Scientist: Which surface does this nanobody cover on its target, the plasmid stabilization system protein from Collinsella?

The target sequence: MKRSRLPTTSRHVMAYKVIETDAVRDELVRTLDYLEFVLFESSFAKKLAGAYLEFLGNIKSFPAMCPEARDSRLRAAGYRKASLLGYVVLYLVKGDTVAVVHLFHQSQDYAQLV

The starting nanobody: EVQLVESGGGLVQAGGSLRLSCAASGFTVSSARMDWYRQAPGKQRVVVASINRAGITGYSNSVKGRFTISRDNAKNTVYLQMNSLKPEDTAVYYCAAFLINIITLSISDYWGQGTQVTVSS

Here is the predicted structure of the unmutated complex.
Amino acid sequence: MKRSRLPTTSRHVMAYKVIETDAVRDELVRTLDYLEFVLFESSFAKKLAGAYLEFLGNIKSFPAMCPEARDSRLRAAGYRKASLLGYVVLYLVKGDTVAVVHLFHQSQDYAQLV
Amino acid sequence: EVQLVESGGGLVQAGGSLRLSCAASGFTVSSARMDWYRQAPGKQRVVVASINRAGITGYSNSVKGRFTISRDNAKNTVYLQMNSLKPEDTAVYYCAAFLINIITLSISDYWGQGTQVTVSS
Repeated sequence: MKRSRLPTTSRHVMAYKVIETDAVRDELVRTLDYLEFVLFESSFAKKLAGAYLEFLGNIKSFPAMCPEARDSRLRAAGYRKASLLGYVVLYLVKGDTVAVVHLFHQSQDYAQLV
Repeated sequence: EVQLVESGGGLVQAGGSLRLSCAASGFTVSSARMDWYRQAPGKQRVVVASINRAGITGYSNSVKGRFTISRDNAKNTVYLQMNSLKPEDTAVYYCAAFLINIITLSISDYWGQGTQVTVSS
């Protein structure tokens, strides 16, 4: 059983720049605010924020570490999916840039929202 | 001020071993993701080993089974043990740190100046 978190291949020929869209930043902030101020789950909100930030660092080194999106339309468009504590982060690898595009709760029908 | 200082590079014959050190200051190594990268002449800088905040390690296929990343929190130092060295391992090796800022929801990267490893046949 081989973990998909294993290393960036020796085929890495350029530095990856990670950018976040306005959409993913807004979705993250709104999610964290909801968790903290509506649900009173400050500890979980901090864990989710930490997980998201660790993910940003990981894809800088290992941009293809997460699987392709399962939805056929999203997969054809090149989306990859990270699972973070019940949330889904969608990202794309374009040349030497990784674009982090959306954050949704896993229960959402996010394929229709993209 | 965040600083990373690599040491332990040198000339070694194929099949030999070296241990690289990355002494960190300005942060605690256990609070960051720490990576070793290398850059061979005429090539791009590529990751070879990583250790995350939880201590989980990862390796490139080219070094898996030969290199080991570790950290010593008391000395605030990260190591790369390199065994069974090959001429293809010849490169400048860099230590990198990726620090999280939970207040700004951002991550910052810091790099050492590198240490040369030369593996002769």

Colleague: It covers a largely helical face and neighbouring loops, where hydrophobic and charged side chains mingle. Every structure and outcome here is computed, and none is measured. Numbering runs sequentially along each chain, without an antibody scheme. Each mutant is built on the best design so far and compared with it.

Scientist: What happens on changing the binder's aspartate 109 to tyrosine, in CDR3?

Colleague: It scores far below the starting design. Asp109 forms a salt bridge with target Lys60, and tyrosine removes the charge while adding bulk. Either could matter, but the mutant cannot be placed reliably on the target.

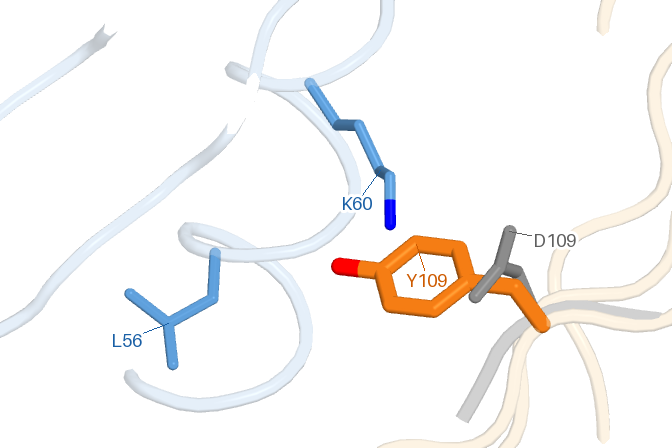
Aspartate 109 to tyrosine, overlaid on the earlier pose, with the old side chain gray, the new one orange and target Leu56 and Lys60 blue. These views use one predicted model apiece and draw its polar contacts as dashes; a bond that most other predictions lack is treated as absent in the text.

Scientist: And aspartate 109 to glutamate?

Colleague: That comes out behind in the prediction, with an uncertain pose. The charge is preserved, so the salt bridge to target Lys60 may also depend on aspartate's shorter reach.

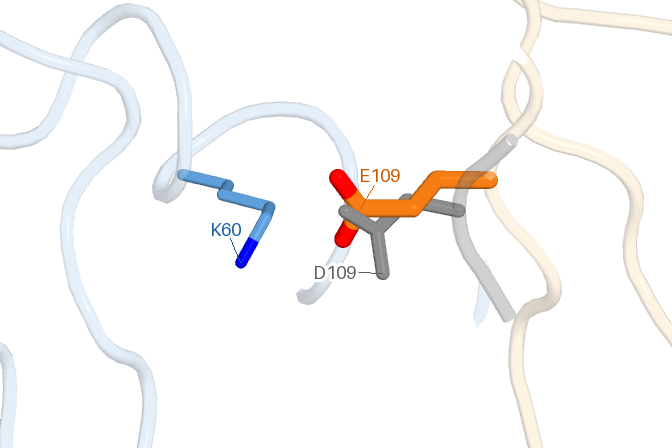
Aspartate 109 to glutamate, with target Lys60.

Scientist: What about isoleucine 102 to threonine, also in CDR3?

Colleague: It scores about level. Ile102 rests against target Ala49, whereas threonine only grazes target Leu53 in a shifted pose. That small hydrophobic contact seems dispensable, but with nothing gained, Ile102 stays.

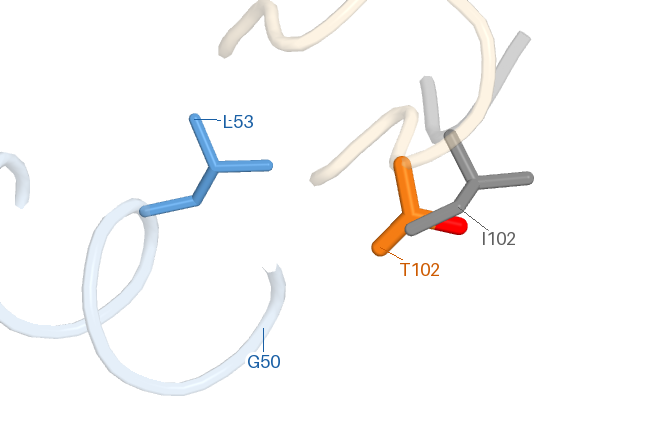
Isoleucine 102 to threonine, overlaid in the new pose, with target Gly50 and Leu53.

Scientist: Suppose we combine isoleucine 102 to lysine with leucine 105 to tyrosine?

Colleague: The pair is predicted to diminish binding. Besides the Ile102 contact, it disturbs CDR3's Leu105, which lies against target Leu32 and hydrogen-bonds through its backbone to target Arg25. No dependable pose emerges, and neither mutation can be blamed alone.

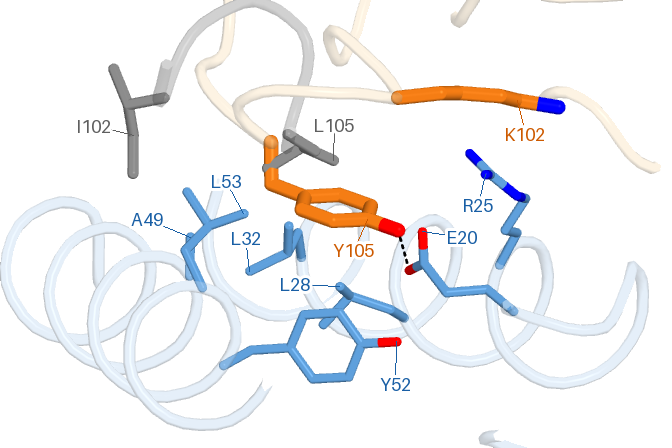
Isoleucine 102 to lysine and leucine 105 to tyrosine, with target residues including Arg25, Leu32 and Ala49.

Scientist: How does aspartate 109 to alanine fare?

Colleague: It is expected to reduce affinity sharply, and its placement is unresolved. Alanine adds no bulk and cannot pair with target Lys60, which points to the missing salt bridge as the cost.

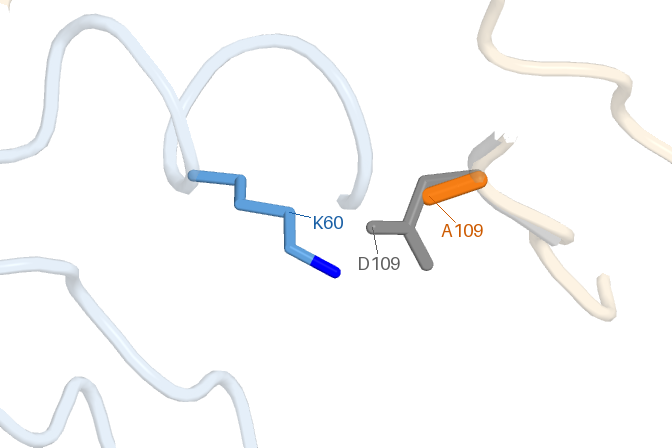
Aspartate 109 to alanine, overlaid on the earlier pose, with target Lys60.

Scientist: In CDR2, what does asparagine 52 to glycine do?

Colleague: The mutant scores below the starting design. Asn52 has no consistent target contact and the mutant has no trustworthy pose, so contacts don't explain this. Glycine might make the loop too flexible.

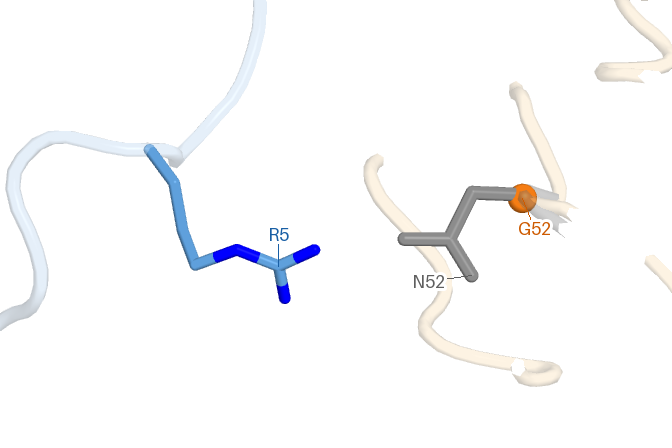
Asparagine 52 to glycine, overlaid on the earlier pose, with target Arg5.

Scientist: And leucine 105 to tryptophan?

Colleague: It falls far behind in the prediction. Leucine sits against target Leu32, with its backbone bonded to Arg25, while the tryptophan mutant finds no clear position. Both side chains are hydrophobic, so the large ring may simply be the wrong shape.

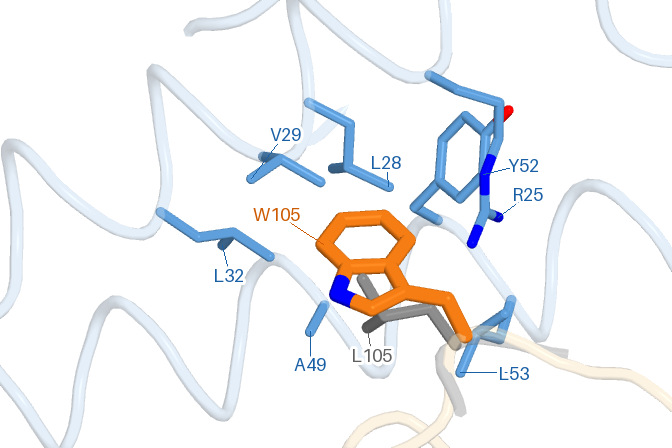
Leucine 105 to tryptophan, overlaid on the earlier pose, with target residues including Arg25, Leu28 and Leu32.

Scientist: Next door in CDR3, what about serine 106 to threonine?

Colleague: This is predicted to boost binding, and Thr106 joins the best design so far. The pose shifts, but both residues only brush target Leu53, leaving the gain unexplained by contacts. Threonine's branched side chain could steady the loop.

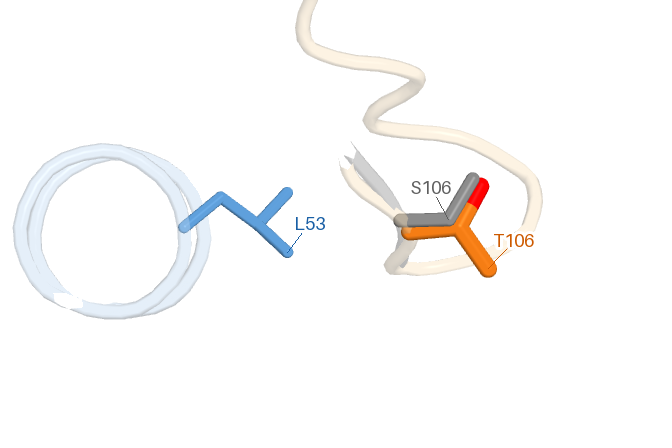
Serine 106 to threonine, with target Leu53.

Scientist: What comes of glycine 58 to tyrosine, in the binder's CDR2?

Colleague: The modelled interface improves, so Tyr58 is carried forward. Glycine makes no lasting contact, whereas tyrosine lies against target Phe62, plausibly covering more of that aromatic surface. The pose also adjusts, bringing framework Arg45 against target Val13.

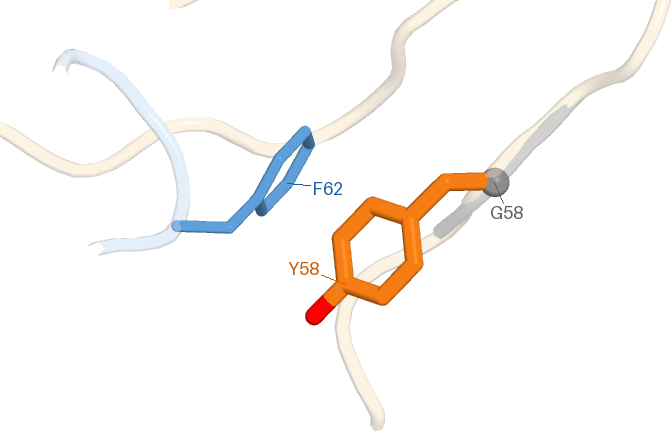
Glycine 58 to tyrosine, overlaid in the new pose, with target Phe62.

Scientist: On that design, how does aspartate 109 to valine do?

Colleague: It scores below the best design so far. Valine still touches target Lys60 but forms no salt bridge. As the pose moves, binder Phe98 gains target Gly57, while binder Arg45 and Trp111 lose target Val13 and Ala15. Nonpolar contact seems an incomplete substitute for charge pairing.

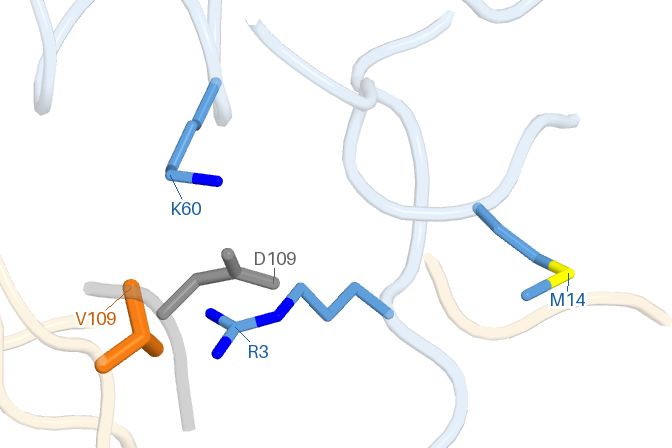
Aspartate 109 to valine, with target Arg3, Met14 and Lys60.

Scientist: And leucine 105 to glutamine?

Colleague: Predicted binding diminishes greatly, with no reliable arrangement on the target. Glutamine is near leucine in size but polar, which suggests that the spot beside target Leu32 needs a hydrophobic partner.

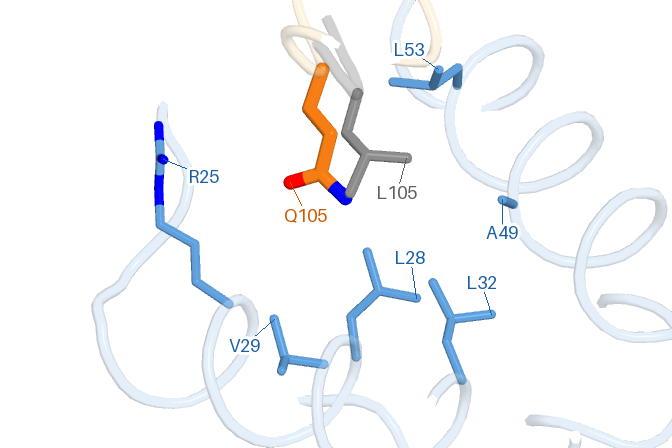
Leucine 105 to glutamine, with target residues including Arg25, Val29 and Leu32.

Scientist: What about phenylalanine 98 to histidine together with leucine 105 to glutamate?

Colleague: That mutant scores far below the best design so far. CDR3's Phe98 normally meets target Ala15 and Lys60, and Leu105 meets target Leu32, but the new contacts are too uncertain to describe. Placing a charge at a hydrophobic contact is probably costly, though histidine's share cannot be separated.

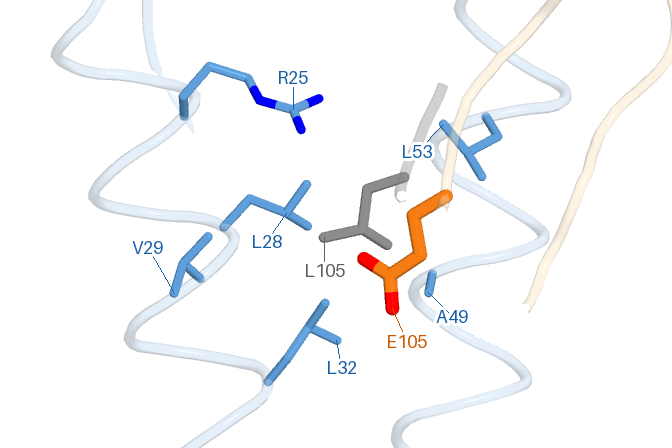
Leucine 105 to glutamate, overlaid on the earlier pose, with target residues including Arg25 and Leu32.

Scientist: How about aspartate 109 to isoleucine?

Colleague: The modelled interface deteriorates. Like valine, isoleucine trades the salt bridge for simple contact with target Lys60. In the shifted pose, binder Phe98 and Ile102 gain target Gly57 and Lys46, but binder Arg45, Ile100 and Trp111 lose target Val13, Glu54 and Ala15, respectively. Again, packing apparently fails to replace the charge.

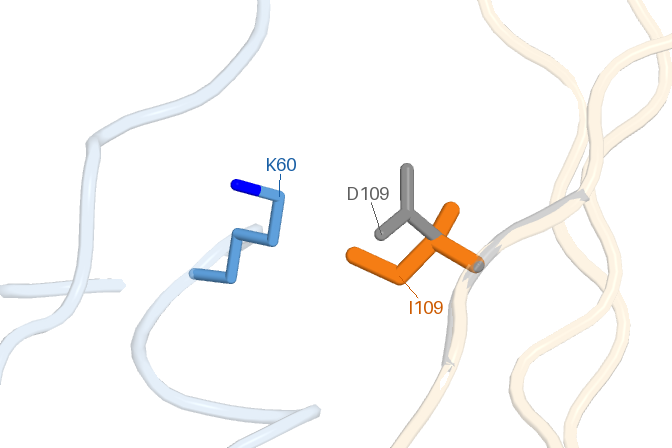
Aspartate 109 to isoleucine, overlaid in the new pose, with target Lys60.

Scientist: What does asparagine 52 to tryptophan give?

Colleague: A large reduction in expected affinity. Asn52 now skims target Glu54, while tryptophan reaches target Asn58 and Met65. The binder shifts, and its Arg45 and Trp111 lose target Val13 and Met14. The ring may win local contacts at the expense of the overall fit.

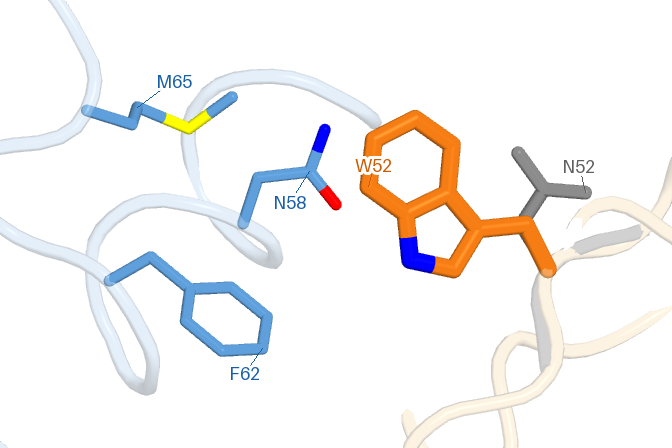
Asparagine 52 to tryptophan, overlaid in the new pose, with target Asn58, Phe62 and Met65.

Scientist: And arginine 33 to isoleucine in CDR1, with isoleucine 107 to valine in CDR3?

Colleague: Together they come out ahead in the prediction, and both are kept. Arg33 hydrogen-bonds to target Asn58, Ser61 and the Gly57 backbone; Ile33 instead nestles against Glu54 and Gly57. Binder position 107 moves its contact from target Leu56 to Leu53.

The pose shifts too. Binder Asn52 settles against target Glu54, and binder Arg53 gains a hydrogen bond to the target's Gly50 backbone and another from its own backbone to Glu54. Binder Arg45 and Trp111 lose target Val13 and Ala15. Smaller side chains may let CDR2 sit closer, but neither mutation earns the credit alone.

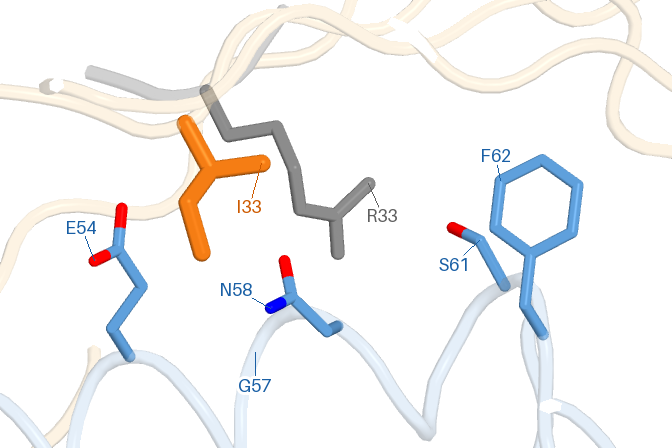
Arginine 33 to isoleucine, with target residues including Glu54, Gly57, Asn58 and Ser61.

Scientist: What follows from tyrosine 59 to tryptophan in CDR2, plus asparagine 101 to tryptophan in CDR3?

Colleague: The modelled interface deteriorates badly. Position 59 loses its faint touch on target Phe62, and position 101 still only grazes target Leu53. The binder moves, its Trp111 regaining target Ala15 while its Arg53 and Ile102 lose packing against target Glu54 and Lys46. The added bulk seems to disturb the fit, though either ring could be responsible.

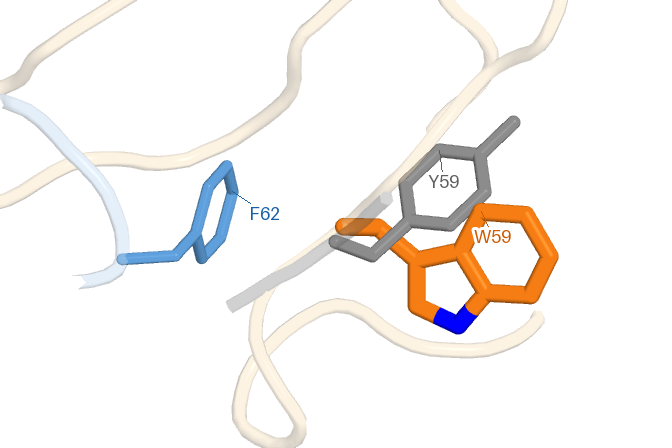
Tyrosine 59 to tryptophan, with target Phe62.

Scientist: How does tyrosine 58 to histidine compare?

Colleague: Predicted binding is essentially unchanged. Both rings lie against target Phe62 and Met65, so a flat ring may matter more here than tyrosine's hydroxyl. Tyr58 stays.

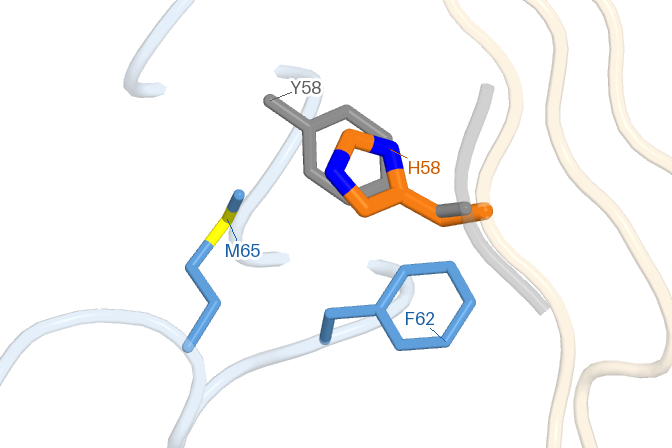
Tyrosine 58 to histidine, with target Phe62 and Met65.

Scientist: And valine 107 to aspartate?

Colleague: It comes out far behind in the prediction. Valine sits against target Leu53, whereas aspartate hardly reaches Leu53 or Leu56. Binder Phe98 trades target Lys60 for Gly57, and binder Arg45 and Ile100 lose target Met14 and Glu54. A carboxylate beside leucines probably pays for shedding water and gets little back.

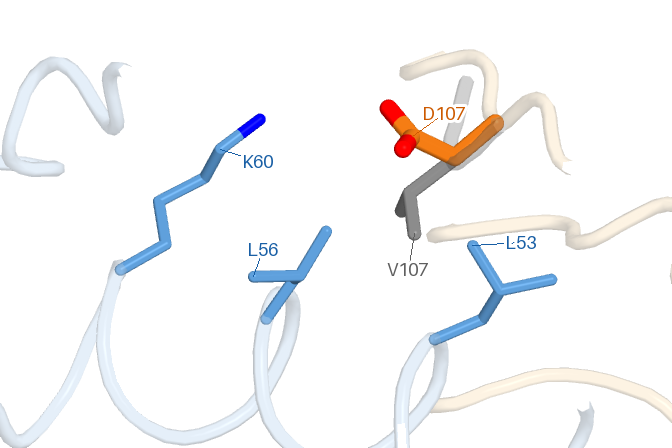
Valine 107 to aspartate, with target Leu53, Leu56 and Lys60.

Scientist: What about isoleucine 33 to tyrosine?

Colleague: That is expected to reduce affinity severely. Ile33 fits against target Glu54 and Gly57, while the tyrosine mutant has no well-defined placement. A rigid ring may not fit where compact isoleucine or flexible arginine can.

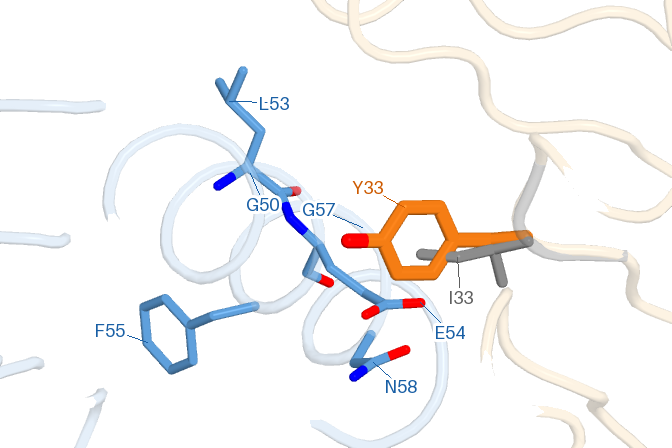
Isoleucine 33 to tyrosine, overlaid on the earlier pose, with target residues including Glu54, Gly57 and Asn58.

Scientist: Which design is best overall?

Colleague: The one combining serine 106 to threonine, glycine 58 to tyrosine, arginine 33 to isoleucine and isoleucine 107 to valine. It scores far above the start, and its interface is predicted with confidence.

Its sequence: EVQLVESGGGLVQAGGSLRLSCAASGFTVSSAIMDWYRQAPGKQRVVVASINRAGITYYSNSVKGRFTISRDNAKNTVYLQMNSLKPEDTAVYYCAAFLINIITLTVSDYWGQGTQVTVSS

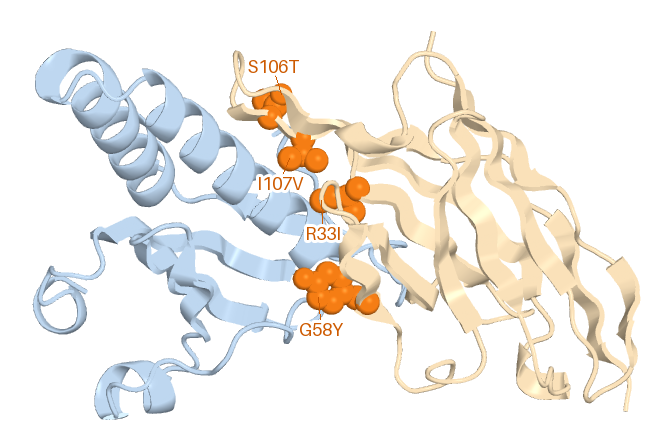
The final complex, with the target pale blue, the binder pale orange and the side chains that differ from the start as orange spheres.

Scientist: So what does this target want from a binder?

Colleague: In CDR3, the predictions favor aspartate at 109 to pair with target Lys60, and leucine at 105 beside target Leu32, its backbone bonded to Arg25. Every mutant altering either scores lower. They also favor hydrophobic cover along the helix: binder Phe98 against target Lys60, and binder Ile100 and Val107 against target Leu53. Threonine is preferred to serine at 106 and tolerated at 102.

Elsewhere they favor a ring at binder position 58, tyrosine or histidine, over target Phe62 and Met65, and compact Ile33 against target Gly57, at least when paired with Val107. Binder Asp35 and Tyr37 hydrogen-bond to target Ser61, and binder Arg53 forms a salt bridge with target Glu54, though no mutation tests these.

The predictions argue against polar or charged replacements at 105, aspartate at 107, glycine at 52, and large rings at 33, 52 or 105, or at 59 and 101 together.